Researcher: The target is a flavodoxin domain-containing protein from Sessilibacter corallicola.

Target sequence: MSSVLVVYGSVSGTAAIVAEEIVRELTEKDFQTELSDSSDVYTKIPNYDLVLVVTSTTGTGNFPDNIDGFYQELFQNKNNQRLTETQFSVLALGDTSFTTTYCRAGELFHDVFIQSGSDPILECFKLDACEVMDPVGAGIEWAHSVVAKVSNQLSQDVV

Starting minibinder sequence: MSKRKRERLERYAELLIEQMKEGVHKVGGVEMPEITPESALKIFEKMLKNKELKPIGKSMLKKYKNLKEIKKYLEEN

Structure prediction before any mutation:
């Protein structure tokens, strides 16, 4: 596994910073890593070994505007089974003060990738703004965990 | 703490302050926040009590001297 696409959805900028720092960390470890604000990203997914989605949820339970179109395109195309070779993981930023909508955007992305036939490397990883003082650090650790698990799967397949 | 870790924590702390300011001044806006002003203040106060992160929080207090006014507003509303 050598190529990673990181797509972010953000209103206030936190998810963007987390995604930016993940790309920096993976690039320093010699992964071919691309950062995307979701523009025209759907057609690019098959070019990457791993897709990481980093997204917040608005208080009403909606997607940040910049990533909404990407979700809709995934949803509309989920029956095409074009993403069956894709490995993915989702990091959701949320606030438990929004009890009915907490991390809804991230959960929906997780579900639609599965419906598209993609392999979830981890369960949807959720960060609560009420609890987490260093979401960037937590995001970096999550990204390393995902990459480590993908690499271990490849090693076992060769043996 | 490394310089890179300090820089990313400072960037995040600035976003928390911006969210607290925006939340205090917006009532019934079209866009719903990703984080409530109360949650942002709670995390910032946790940073000020955390031994490793306290220098970051104190630096932000000097830079944004009106933070106490924002806290007072939130307590009154």
């Amino acid at each position: 596994m050598s190529s990673v696409l990181v797509v972010y959805g953000s209103v206030s900028g936190t998810a963007a910073i987390v995604a930016e720092e993940i790309v920096r960390e993976l690039t320093e470890k010699d992964f071919q890593t691309e950062l995307s604000d979701s523009s025209d990203v759907y057609t690019k997914i098959p070019n990457y070994d791993l897709v990481l989605v980093v997204t917040s949820t608005t208080g009403t339970g909606n997607f940040p505007d910049n990533i909404d179109g990407f979700y809709q395109e995934l949803f509309q195309n989920k029956n095409n089974q074009r993403l069956t070779e894709t490995q993915f993981s989702v990091l959701a930023l949320g606030d438990t003060s929004f009890t009915t909508t907490y991390c809804r955007a991230g959960e929906l992305f997780h579900d639609v990738f599965i419906q598209s036939g993609s392999d979830p490397i981890l369960e949807c990883f959720k960060l609560d703004a009420c609890e987490v003082m260093d979401p960037v650090g937590a995001g970096i650790e999550w990204a390393h965990s995902v990459v480590a698990k993908v690499s271990n799967q490849l090693s076992q397949d060769v043996v | 703490m490394s310089k890179r870790k300090r820089e990313r924590l400072e960037r995040y702390a600035e976003l928390l302050i911006e969210q607290m300011k925006e939340g205090v001044h917006k009532v019934g806006g079209v866009e719903m926040p990703e984080i409530t002003p109360e949650s942002a203040l709670k995390i910032f106060e946790k940073m000020l009590k955390n031994k490793e992160l306290k220098p970051i929080g104190k630096s932000m207090l000097k830079k944004y001297k009106n933070l106490k006014e924002i806290k007072k507003y939130l307590e009154e509303n």

Modeller: All structures and binding effects here are predictions from computer-generated interfaces, not measurements.

Researcher: The first design changes the binder's L to A at position 48, in helix 2, where the leucine has no steady target contact. Is this variant predicted to be the better binder?

Modeller: Yes, predicted better, and it becomes the baseline. A48 makes no steady contact either. Elsewhere, binder I35, T36 and S39 gain packing against target D95, S97 and C130, while M32 and I43 lose some. The benefit is presumably indirect, perhaps from how helix 2 settles.

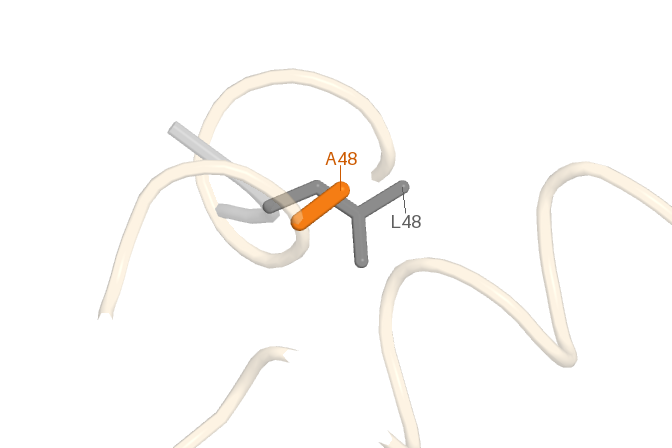
L to A at position 48, with no target residue near enough to draw; close-ups show the old side chain gray, the new one orange and target residues blue. Only one of the repeated predictions is pictured each time, with dashes for its possible hydrogen bonds; some don't hold up in repeat predictions, and the text doesn't count them.

Researcher: R to D at position 8, in helix 1? The arginine forms a salt bridge with target D134 and packs against V136. Is predicted binding up, down or flat?

Modeller: Down sharply, with no reliable pose emerging. Aspartate puts a negative charge near D134, probably turning attraction into repulsion.

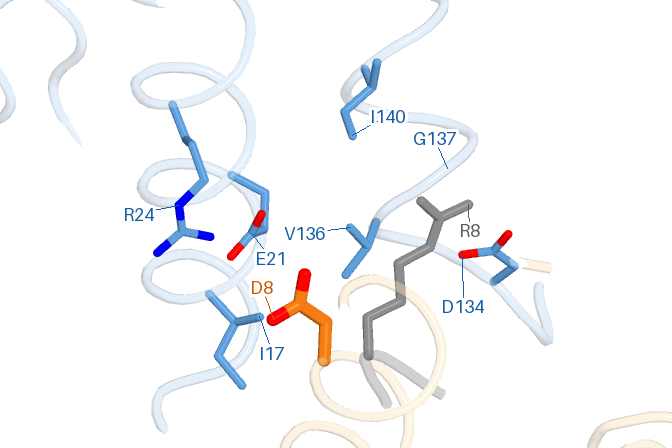
R to D at position 8, with target residues including D134 and V136.

Researcher: R to M at position 4, also in helix 1? This arginine pairs with target E21, E25 and E28, and rests against the like-charged R24. Which direction does predicted binding move?

Modeller: Steeply downward. Methionine still lies against R24, but the salt bridges are gone. Attraction to the glutamates apparently outweighs any repulsion from R24.

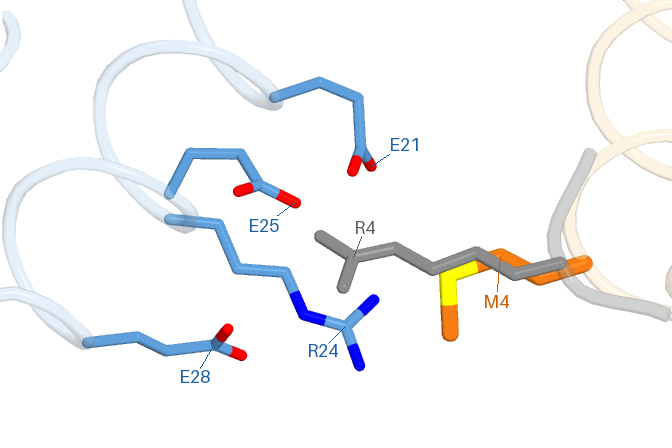
R to M at position 4, with target E21, R24, E25 and E28.

Researcher: P to G at position 33, in the loop after helix 1? The proline touches target V11 and makes a backbone-to-backbone hydrogen bond with G59. Does this leave predicted binding intact?

Modeller: Yes, essentially untouched, so the baseline stays. Glycine has no steady contact and the pose shifts. Binder Y12 and E34 lose contacts, but Q19 gains hydrogen bonds to target S12 and T14, and P55 meets target F98. The gains may offset the losses.

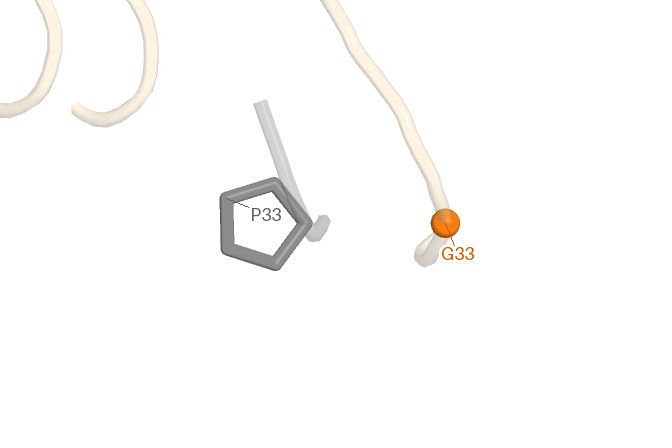
P to G at position 33, with the old binder overlaid on the new pose and no target residue near enough to draw.

Researcher: Y to H at position 12, in helix 1? The tyrosine packs against target T14, M133 and P135. Is this predicted to bind better?

Modeller: No, predicted far worse, and the model finds no convincing pose. The smaller, more polar ring probably fills that largely nonpolar patch poorly.

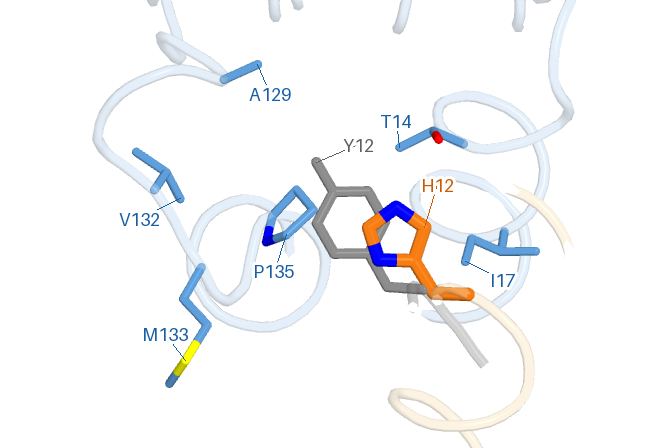
Y to H at position 12, overlaid on the earlier pose, with target residues including T14, M133 and P135.

Researcher: M to W at position 47, in helix 2, where methionine rests on target M133. Up, down or flat?

Modeller: Predicted binding is far down. Tryptophan keeps that packing and adds a hydrogen bond to the M133 backbone. However, binder Y12 and L53 lose their hold on M133, and R4 loses its bridge to target E21. The bulky ring likely crowds out its neighbours.

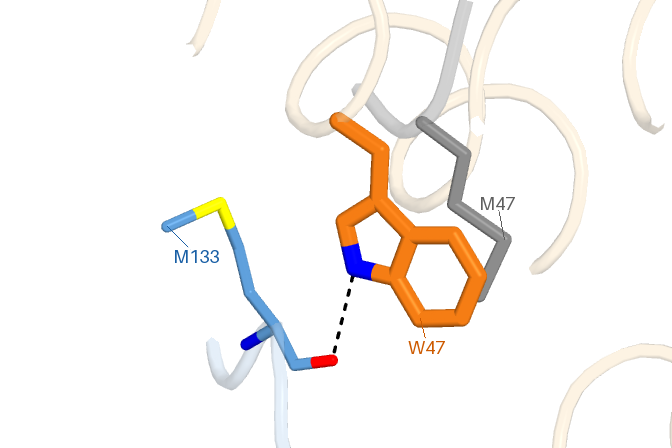
M to W at position 47, with target M133.

Researcher: E to H at loop position 34? The glutamate packs against target V11 and S56, and hydrogen-bonds to the V11 and S12 backbone and the S12 and S56 side chains. Which way does the prediction move?

Modeller: Strongly downward. Histidine merely leans on S12, and the binder's adjacent P33 and I35 lose contacts too. A carboxylate can accept several hydrogen bonds at once, an arrangement histidine probably cannot reproduce.

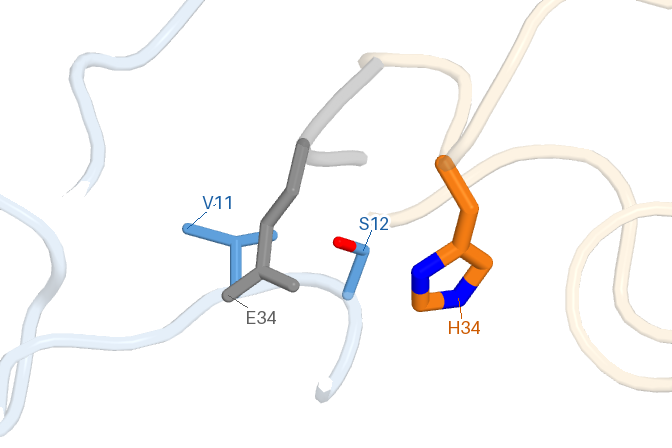
E to H at position 34, with the old binder overlaid on the new pose and target V11 and S12.

Researcher: R to W at position 4, replacing the arginine that bridges target E21, E25 and E28. Is binding expected to stay intact?

Modeller: No, it is predicted to weaken, though less than with methionine. Tryptophan packs against target I140, which may partly compensate. Both neutral replacements forfeit the salt bridges, suggesting that charge matters here.

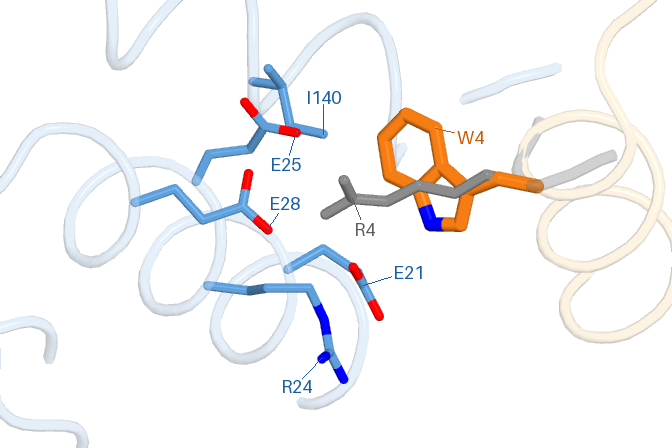
R to W at position 4, with target E21, R24, E25, E28 and I140.

Researcher: L to Y at position 9, in helix 1? The leucine sits against target M133 and D134. Is this a better predicted binder?

Modeller: No, predicted much worse. Tyrosine touches the same residues, but binder Y12 and I43 come away from M133. As at position 47, extra bulk seems to disrupt the shared packing.

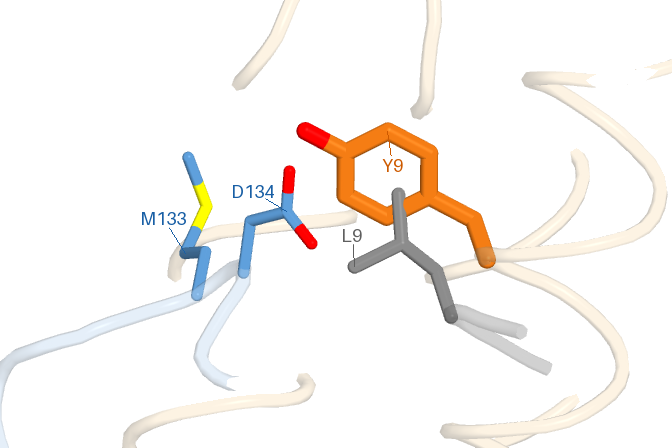
L to Y at position 9, with target M133 and D134.

Researcher: E to R at position 69, in helix 3, where the glutamate has no steady target contact. Is the prediction up, down or flat?

Modeller: Up, and this becomes the baseline, keeping A48. Arginine hydrogen-bonds to the backbone of target E131, and the pose shifts. Binder Y12 gives up target T14 and M133 but bonds to the A129 backbone, while Q19 bonds to target S12 and T14. Binder R4 loses its bridge to E21. A positive side chain plausibly suits this acidic surface, though the gain may reflect the whole rearrangement.

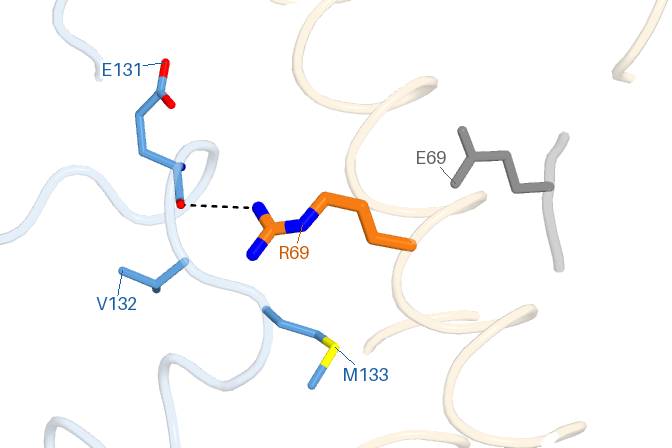
E to R at position 69, with the old binder overlaid on the new pose and target E131, V132 and M133.

Researcher: K to R at position 62, in helix 3? The lysine now forms salt bridges with target D95, D128 and E131, hydrogen-bonds to T96, and packs against C130 and E131. Which direction does predicted binding move?

Modeller: Nowhere; it stays flat, and the baseline keeps lysine. Arginine preserves those contacts and adds a hydrogen bond to target S97. Either positive side chain seems to serve.

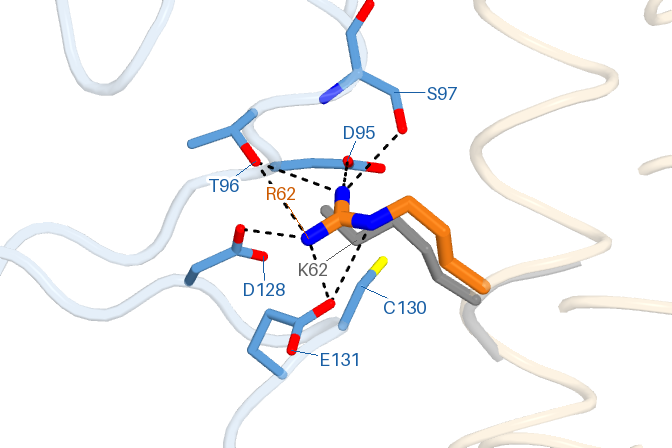
K to R at position 62, with target D95, T96, S97, D128, C130 and E131.

Researcher: Y to F at position 12? In this baseline, tyrosine packs against target I17 and P135 and bonds to the A129 backbone. Does predicted binding hold up?

Modeller: No, it is badly impaired, and no pose is trustworthy. Phenylalanine lacks only the hydroxyl, which points to the bond with A129. Together with the histidine result on the earlier baseline, this suggests that both ring size and hydroxyl matter.

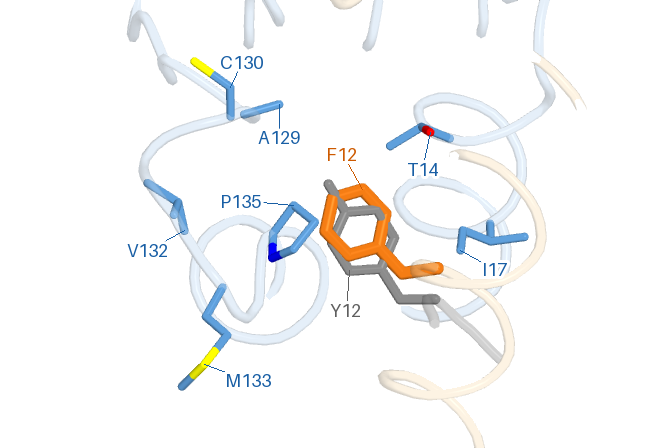
Y to F at position 12, with target residues including I17, A129 and P135.

Researcher: K to N at position 62, replacing the lysine that bridges target D95, D128 and E131. Is this predicted to bind better?

Modeller: No, predicted comparable, so the baseline stands. Asparagine loses the bridges but bonds to target S97 and touches C130, while binder N66 switches its hydrogen bond from the target's V132 backbone to that of A129. The charge appears dispensable, perhaps because other polar contacts compensate.

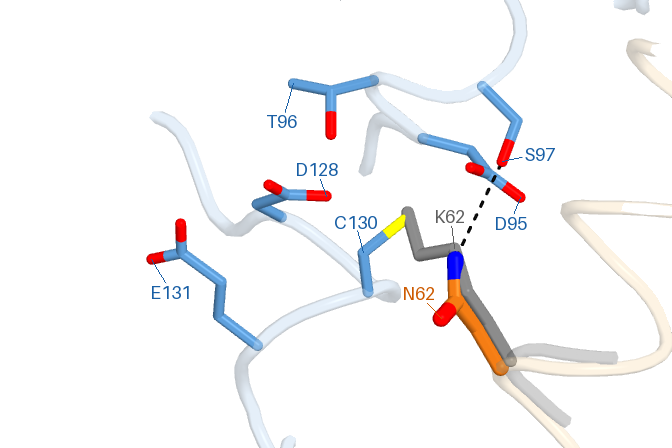
K to N at position 62, with target residues including D95, S97, D128, C130 and E131.

Researcher: L to A at position 9, where leucine still packs against target M133 and D134. Up, down or flat?

Modeller: Predicted binding drops a long way. Alanine makes no steady contact, the pose shifts, and binder Y12 and Q19 lose hydrogen bonds. With tyrosine also unfavourable, this site seems to need a medium-sized hydrophobic side chain.

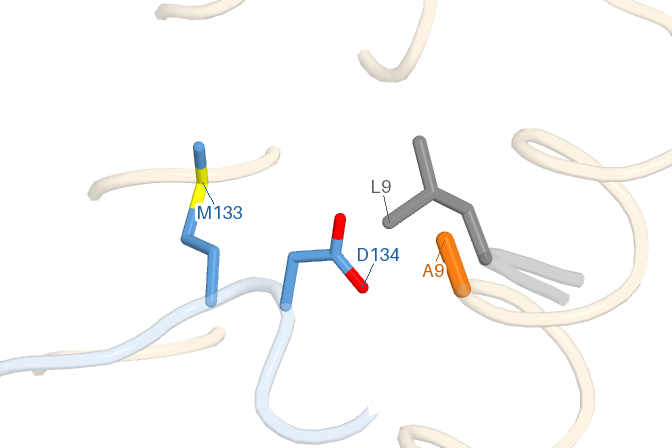
L to A at position 9, with target M133 and D134.

Researcher: E to K at position 75, in helix 3? The glutamate has no steady target contact. Where does predicted binding go?

Modeller: It stays level, and the mutation is not kept. Lysine finds no partner either, so added positive charge apparently does little away from the interface.

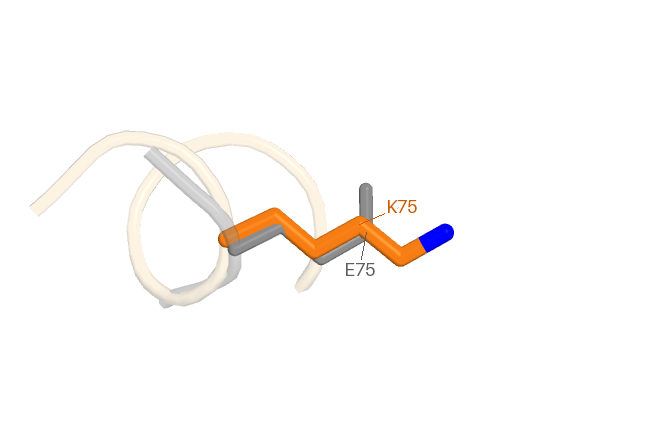
E to K at position 75, with no target residue near enough to draw.

Researcher: K to Y at position 58, in helix 3, where lysine only grazes target S97. Is predicted binding preserved?

Modeller: No, it is severely impaired. Tyrosine makes no steady contact and the pose shifts. Some earlier contacts return, but binder Y12 and Q19 lose their bonds to the target's A129 and S12 backbone. Position 58's own contacts do not explain so large an effect.

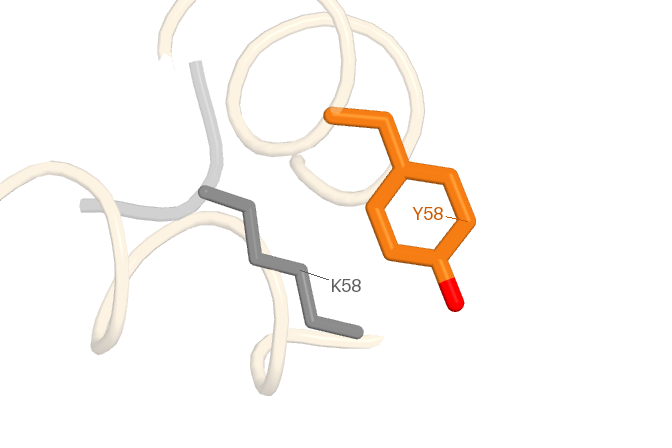
K to Y at position 58, with the old binder overlaid on the new pose and no target residue near enough to draw.

Researcher: K to Y at position 62, the lysine among target D95, T96, D128 and E131. Is this variant the better binder in the predictions?

Modeller: No, predicted worse. Tyrosine only packs against target C130, and the binder loses Y12's bond to A129 and S59's packing on F98. Since asparagine is tolerated, lost charge alone is an unlikely cause. More probably, the rigid ring fits this polar site poorly.

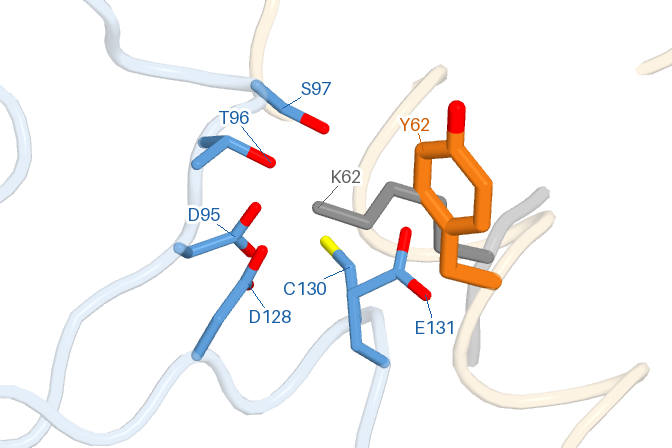
K to Y at position 62, with target residues including D95, D128, C130 and E131.

Researcher: K to W at position 63, in helix 3, where lysine lies against target C130. Is predicted binding up, down or flat?

Modeller: Far down. Tryptophan still touches C130, but binder Q19 loses its hydrogen bonds to target S12 and T14. The large ring may nudge helix 1 out of position.

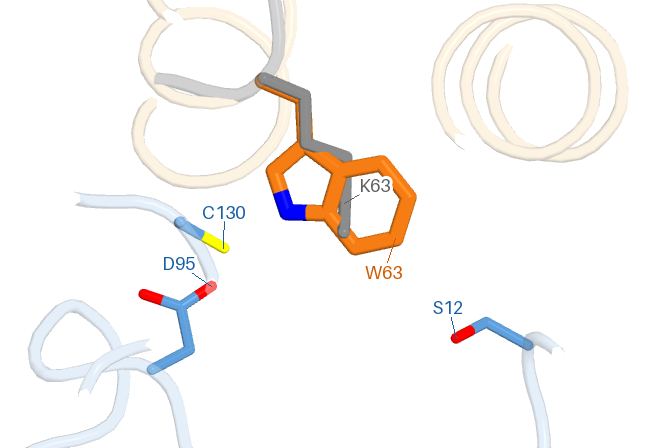
K to W at position 63, with target S12, D95 and C130.

Researcher: Which design comes out best overall?

Modeller: The one carrying L to A at position 48 and E to R at position 69. It is predicted to bind far better than the start, with a confidently modelled interface in which helix 3 takes over from the loop and helix 2.

Final sequence: MSKRKRERLERYAELLIEQMKEGVHKVGGVEMPEITPESALKIFEKMAKNKELKPIGKSMLKKYKNLKRIKKYLEEN

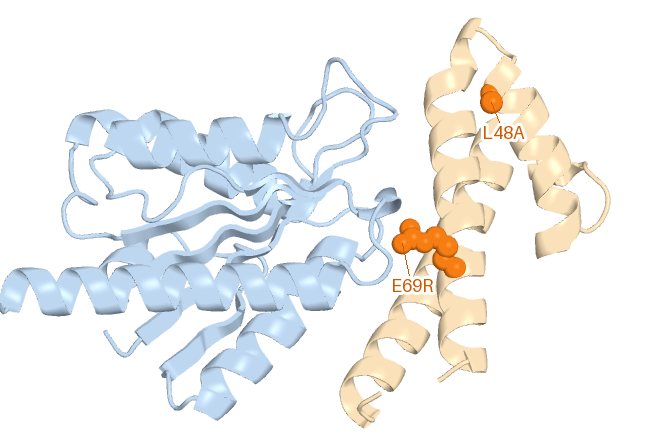
The final complex, with the target pale blue, the binder pale orange and the side chains that differ from the start as orange spheres.

Researcher: What does this target want from a binder?

Modeller: On helix 1, the predictions favor arginines at positions 4 and 8, facing target E25, E28 and D134. They favor leucine at 9 against target M133, and tyrosine at 12 with its hydroxyl available to the A129 backbone. Binder Q19 is not mutated, but its bonds to target S12 and T14 disappear in several designs predicted to be weaker.

On helix 3, they favor arginine at 69, reaching the target's E131 backbone, and a polar side chain at 62, where lysine, arginine and asparagine are comparable. Alanine is preferred to leucine at 48, and in the earlier pose, glutamate is preferred to histidine at 34.

The predictions argue against removing the positive charge at 4, reversing it at 8, shrinking 9 or 12, and placing bulky aromatics at 9, 47, 58, 62 or 63, where a ring tends to cost contacts elsewhere in the interface.